# A nanobody against CheW, read through its interface

The target was the chemotaxis protein CheW from Clostridium, an adaptor that couples chemoreceptors to the kinase CheA. Its site consisted mostly of β-strand residues, with smaller contributions from a helix and loops. All structures and binding outcomes here were computed, and none has been tested by experiment.

Target sequence: MQVVVFSIEKSYFAINTNIVQSIDNTMRITRVPRSSKFIKGLINIRGSIKTLVNINLILDVAENSPKENIIILSLKEEDIAIEVDFVKEVLEIKEKDVEALDECDKDYMLGVLRRNNNLITVLDMEKLIQNII

Starting nanobody: EVQVVESGGGLVQPGGSLRLSCAASGFTSSSGNYNIAWYRQAPGNQHERVAIIKDDGSTEYPDSVKGRFTISRDNAKNTGYLQMNSLKSEDTAVYYCAREEPYEGTPITRNYWGQGTQVTVSS

Backbone model:
Amino acid sequence: MQVVVFSIEKSYFAINTNIVQSIDNTMRITRVPRSSKFIKGLINIRGSIKTLVNINLILDVAENSPKENIIILSLKEEDIAIEVDFVKEVLEIKEKDVEALDECDKDYMLGVLRRNNNLITVLDMEKLIQNII
Amino acid sequence: EVQVVESGGGLVQPGGSLRLSCAASGFTSSSGNYNIAWYRQAPGNQHERVAIIKDDGSTEYPDSVKGRFTISRDNAKNTGYLQMNSLKSEDTAVYYCAREEPYEGTPITRNYWGQGTQVTVSS
């Protein structure tokens, strides 16, 4: 399986490439008054308007690092965007390399991948976003 | 840091011409394995791709600009160009350049684009 590896606040995460449309550089965000706190705003991706979801807030992490990349995701209900610090790489991995988390109550955390002294949390973005939007 | 910057926009009369430039910097790859595309968006309208030049040199244009617009690239300068001739009022828009690179071994594209350059065609 292939995953996109990205960074948020010195932590690494991975998502399956099958839900990824594109990886773009960062761009201007249009704020939406009175939207959910999990909505960072709207972005215009070459004329297509995408809802930008605040991934830092959903993961309960601070936002101290600059954002370099936007990842466009094809989810069941709608396409969305997330803003990440940077995209590190696209990896080919084996499902057996993803170590399941014992006693994890977060259904969006599929497991952990160990790579080059880095711990990479594998996410199910569909489940992560399902109850927010 | 990788950047793409559009330039060459401005005000022009109908029937006039403009040449847009798309300068890329901060790339470490010497490969020409990427596409350059130009998009435009007028207020209240949908995004429209007006030209693409692929890594093999082939080009595509929609009927709305075919015969009037010409895309080209200079890989040595990391620069793409859009020559726009016989401009019409309906060509008024913000024009965006995109550098579209594939991730090797995936259907995913990595896209770099700038903030756009305004083109206004008015009498």

Numbering runs sequentially along each chain and follows no antibody scheme. The nanobody initially met CheW mainly through its CDR3 loop, where T109 and N111 paired with the target backbone while Y103 and I108 rested on largely nonpolar side chains. Its framework residues Y39, H47 and W113 also made contact. Each step changed the best binder so far, called the reference.

## CDR3 along the target's strands

Step 1 combined Y103F, T106Y and R110N, and in models of the complex this variant bound far less favorably than the reference, then the starting design. Y103 had rested on target I23 and V90, T106 had grazed target Q2 and V90, and R110 had hydrogen-bonded to target N69. The variant could not be placed reliably, so its contacts were unknown and no single change could be blamed.

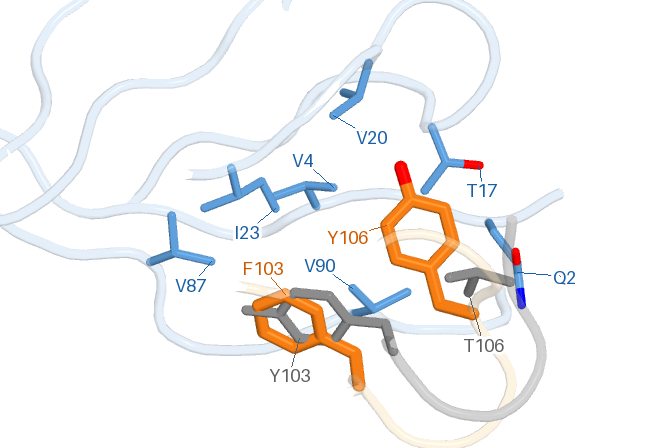
Y103F and T106Y near target Q2, I23 and V90, with old side chains gray, new ones orange and target residues blue. Here and below, any dashes link polar atoms that lie close in one sampled model; a bond that most other predictions lack is treated as absent in the text.

Step 2 made T106D, T109N and R110L, which in terms of predicted binding were a large setback. No dependable arrangement emerged. Leucine could not have kept arginine's hydrogen bond to target N69, and aspartate may have been uncomfortable beside nonpolar target V90. T109 had bonded to target I23 through its backbone, which asparagine could in principle also do.

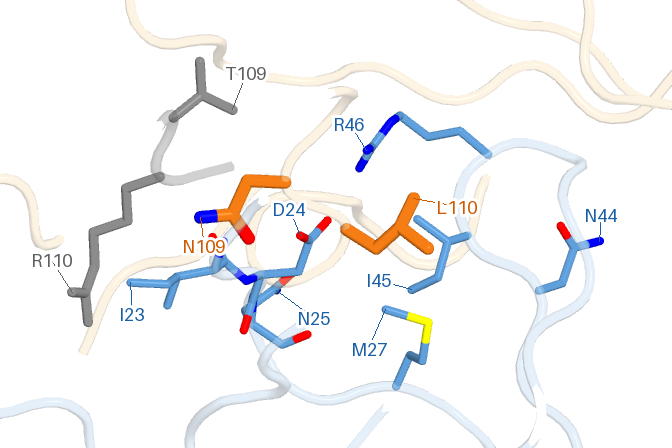
R110L and T109N, overlaid on the earlier pose, with target I23, D24, N25 and R46.

Step 3 introduced Y103P, I108L and Y112H, and next to the reference the variant was predicted to bind far worse. I108 had nestled against target T17, V20 and I23, whereas Y112 had only brushed target N25. Proline removed the ring that lay on target I23 and V90 and may have constrained the loop, but the variant's placement was too uncertain to tell.

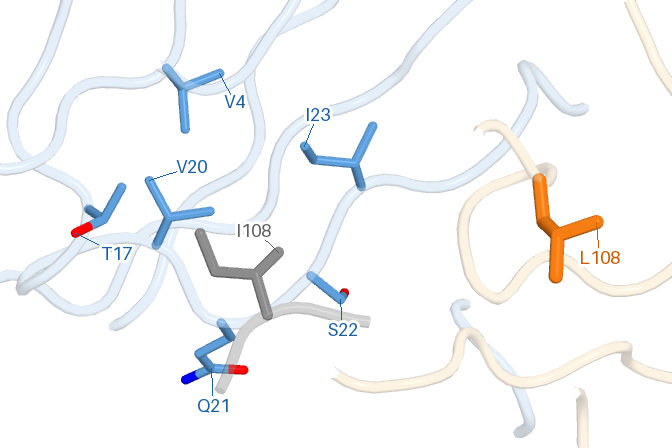
I108L, overlaid on the earlier pose, among target T17, V20 and I23.

With I108S, T109V and N111Y in step 4, binding was expected to fall sharply. N111 had joined T109 in backbone pairing, bonding to target I23 and N25, and had also hydrogen-bonded to target D24. No clear pose was found. A bulky tyrosine might have crowded that pairing, while small, polar serine would have covered less of the patch under I108.

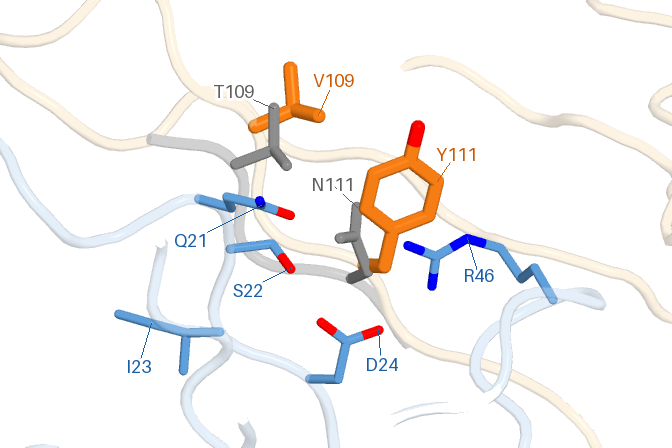
N111Y and T109V, overlaid on the earlier pose, beside target S22, I23 and D24.

Step 5 brought P102L, Y103L and R110K, and calculations indicated that together they favored complex formation. Binder position 102 made no lasting contact before or after. L103 kept tyrosine's contact with target V90 but gave up target I23, while K110 lay against I23 instead of bonding to target N69. Lysine's hydrocarbon stem plausibly suited that nonpolar surface, though credit could not be divided. This variant became the reference.

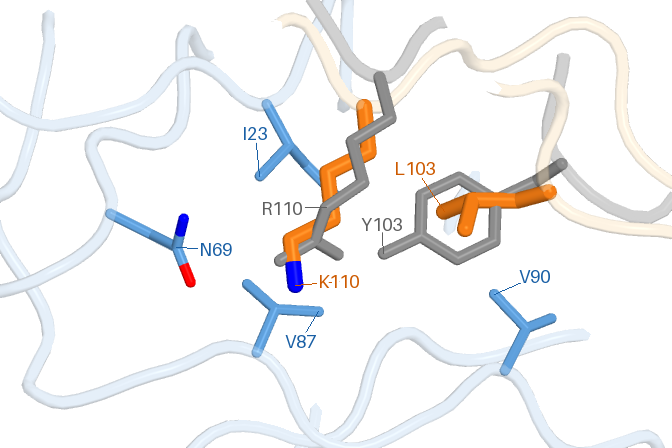
Y103L and R110K with target I23, N69, V87 and V90.

## Around target I23, D24 and N25

Swapped into the new reference in step 6, T106Y, N111L and Y112V severely impaired predicted binding. The variant had no trustworthy pose. T106 and Y112 had touched the target only lightly, so suspicion fell on N111L, which removed a polar amide beside target D24, but this step did not isolate it.

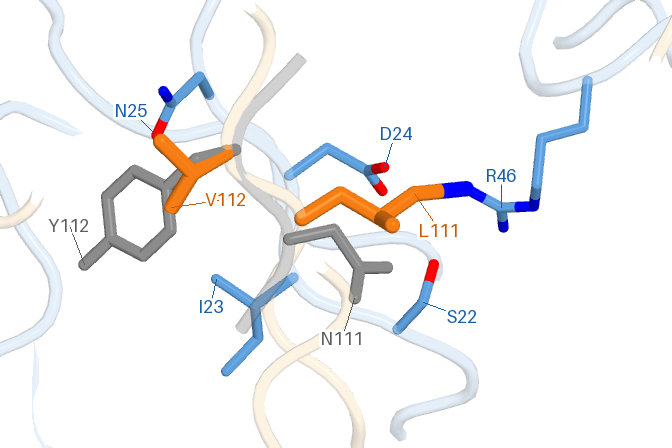
N111L and Y112V beside target I23, D24 and N25.

Step 7 combined T106S, T109W and Y112R, and in the modelled complex the variant bound less favorably than the reference. S106 settled against target V90, W109 retained the backbone bond to target I23, and R112 skimmed target N25 as tyrosine had. These largely preserved contacts did not explain the loss.

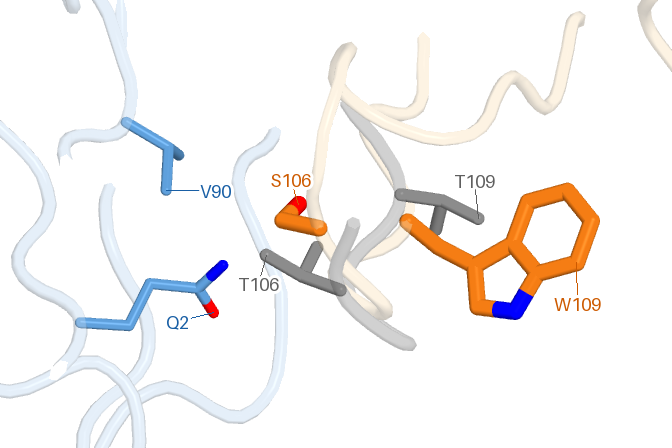
T109W and T106S, shown with target Q2 and V90.

Step 8 made N111D alone, a large move backward in terms of computed binding. Asparagine had bonded to target D24 and to the backbone of target I23 and N25; the variant could not be positioned with confidence. Aspartate has nearly the same shape, but its side chain is negative and donates no hydrogen bond. Losing the donor, repelling target D24, or both probably explained the result.

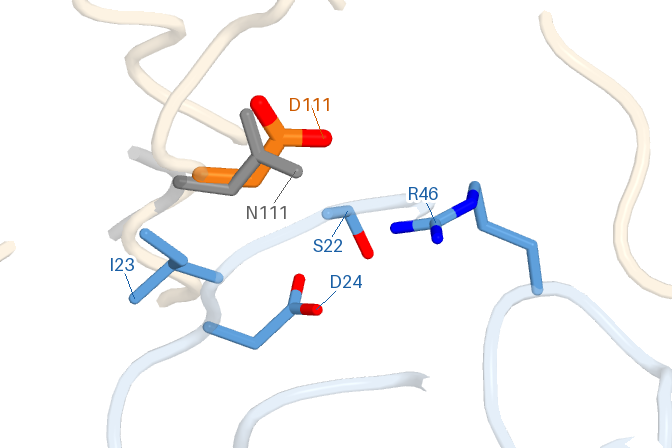
N111D, overlaid on the earlier pose, near target S22, I23, D24 and R46.

## The surface around target V87 and V90

Step 9 introduced T106A, I108L and K110R, and this variant was predicted to bind better than the reference, which it replaced. A106 sat against target V90, which threonine had only grazed. L108 kept target T17 and V20 and traded I23 for V90. R110 retained target I23, reached F86 and V87, and hydrogen-bonded to the V87 backbone.

The binder also shifted. Its L103 gained target V87, Y112 settled on target N25, and N111 added a bond to the target I23 backbone while losing the one to D24. T109 lost its backbone pairing, and binder Y39 left target R46. Better coverage of the two target valines may have outweighed these losses, but the gain belonged to the changes as a group.

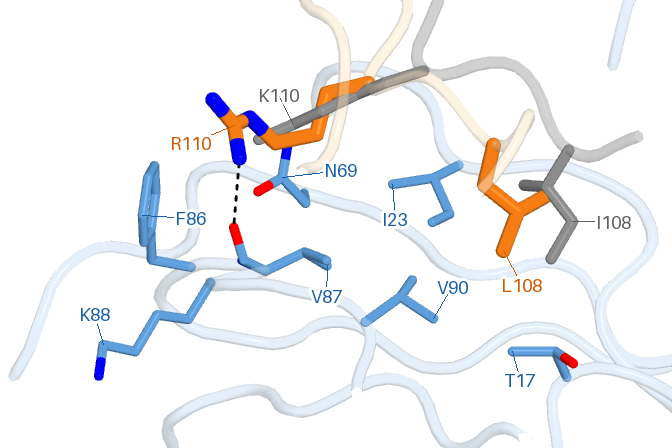
I108L and K110R with target T17, I23, F86, V87 and V90.

Once R110K was made alone in step 10, binding was expected to increase. Lysine kept the contacts with target I23 and V87, including the backbone hydrogen bond, and dropped target F86. A lost contact does not explain a gain, though the slimmer lysine may have fitted more easily. K110 was carried forward with A106 and L108.

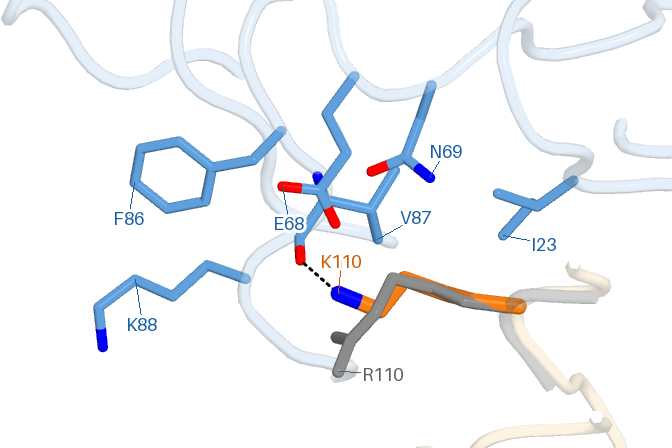
R110K beside target I23, F86 and V87.

## The flanks of CDR3

Step 11 brought E104I, N111T and Y112A, and calculations indicated that they strongly disfavored complex formation. E104 had scarcely reached target V90, but Y112 by now lay against target N25 and E68 and hydrogen-bonded to E68 and N69. Alanine could hardly replace that ring and hydroxyl, and threonine lacked the amide of N111. With no reliable pose, either loss remained a plausible cause.

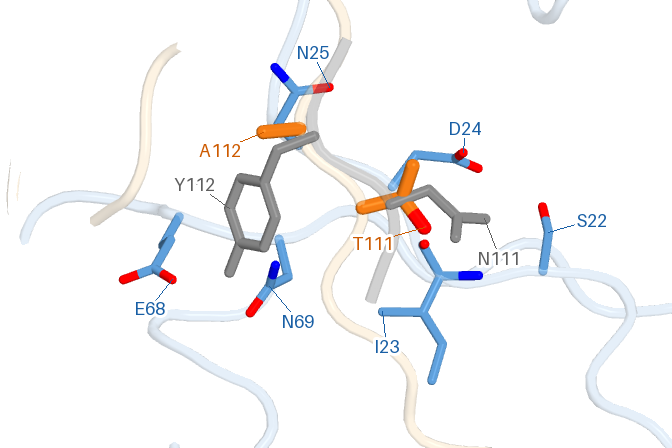
Y112A and N111T, overlaid on the earlier pose, with target I23, N25, E68 and N69.

Placed into the reference in step 12, A106R alone greatly weakened predicted binding. Alanine's methyl group had fitted against target V90, and the variant found no convincing placement. A long, charged side chain was probably too large or too polar for that spot.

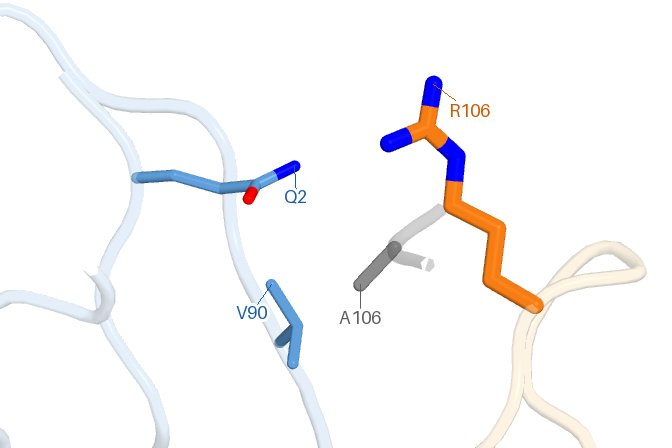
A106R, overlaid on the earlier pose, near target Q2 and V90.

Step 13 combined E104I, T109L and Y112K, and in models of the complex the variant bound far less favorably. Its contacts could not be established. E104 and T109 had made only glancing contact with target V90 and I23, respectively. Lysine might seem a natural partner for target E68, but it lacks tyrosine's flat packing surface, whose loss may have contributed.

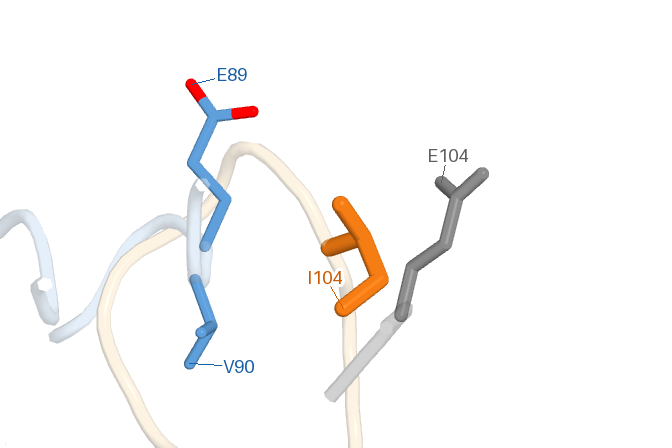
E104I, overlaid on the earlier pose, beside target E89 and V90.

Step 14 made A106V, T109Y and Y112S, a large loss in terms of predicted binding. The pose was again unresolved. Valine added bulk at target V90, tyrosine added bulk near target I23, and serine was probably too short to reach target E68 and N69. Any of these could have mattered.

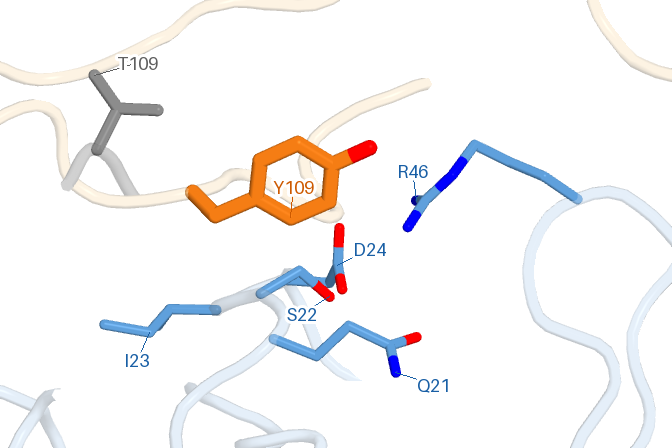
T109Y, overlaid on the earlier pose, near target Q21, S22 and I23.

## Side chains facing the target backbone

Step 15 introduced K110W alone, and next to the reference it was predicted to bind far worse. Tryptophan still lay on target I23 and V87 but lacked the hydrogen bond to the V87 backbone. The binder shifted, restoring its Y39 contact with target R46 and its L108 and T109 contacts with target I23. Meanwhile L103 left target V87, A106 left target V90, and G105 lost its bond to target Q2. The rigid ring apparently displaced the loop from contacts worth more than those regained.

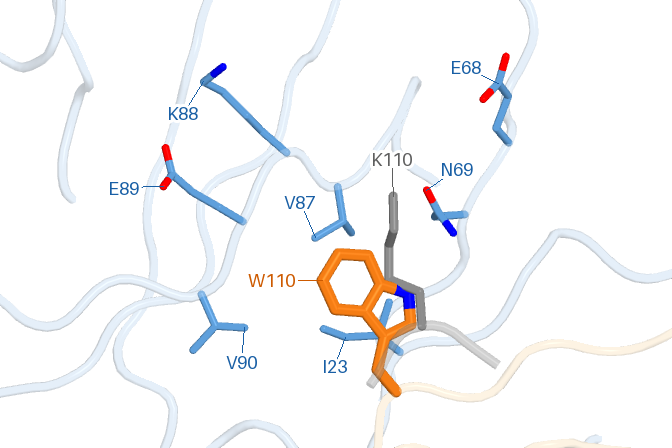
K110W with target I23, V87 and V90.

With N111D made on the current reference in step 16, binding was expected to drop steeply. N111 had paired with the backbone of target I23 and N25 and made a further bond to the I23 backbone; the variant had no credible pose. This reference had no bond from N111 to target D24 to lose, which pointed toward a general need for a donor here or toward repulsion from that nearby acid.

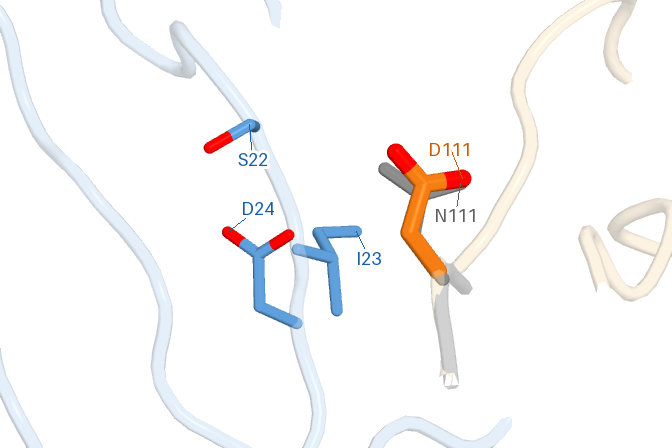
N111D, overlaid on the earlier pose, beside target S22, I23 and D24.

## The whole interface

The best design came from step 10 and carried P102L, Y103L, T106A, I108L and R110K. It was predicted to bind far better than the starting nanobody, with a confidently modelled interface.

Final sequence: EVQVVESGGGLVQPGGSLRLSCAASGFTSSSGNYNIAWYRQAPGNQHERVAIIKDDGSTEYPDSVKGRFTISRDNAKNTGYLQMNSLKSEDTAVYYCAREELLEGAPLTKNYWGQGTQVTVSS

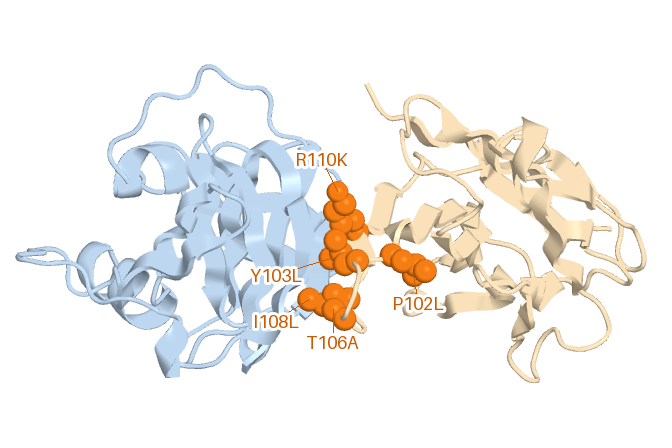
The final complex, with the target pale blue, the binder pale orange and side chains that differ from the start as orange spheres.

The predictions favored a binder that combined hydrogen bonds to CheW's backbone with compact nonpolar packing. At binder position 111 they favored asparagine, paired with target I23 and N25. At 110 they favored lysine, even over arginine, lying across target I23 and V87 and bonding to the V87 backbone. A small alanine at 106 suited target V90. Leucine at 103 covered target V87 and V90, and leucine at 108 covered target T17 and V20, although these three residues arrived only in combined changes.

The favored design also kept Y112 against target N25, E68 and N69, and G105 bonded to target Q2. In its framework, W113 met target D24, N25 and R46, and H47 also rested on target R46.

The clearest things to avoid, each predicted to be costly alone, were aspartate at binder position 111, arginine at 106 and tryptophan at 110. Every variant replacing T109 or Y112 also fared worse, but always alongside other changes, so the case for keeping those two was less direct.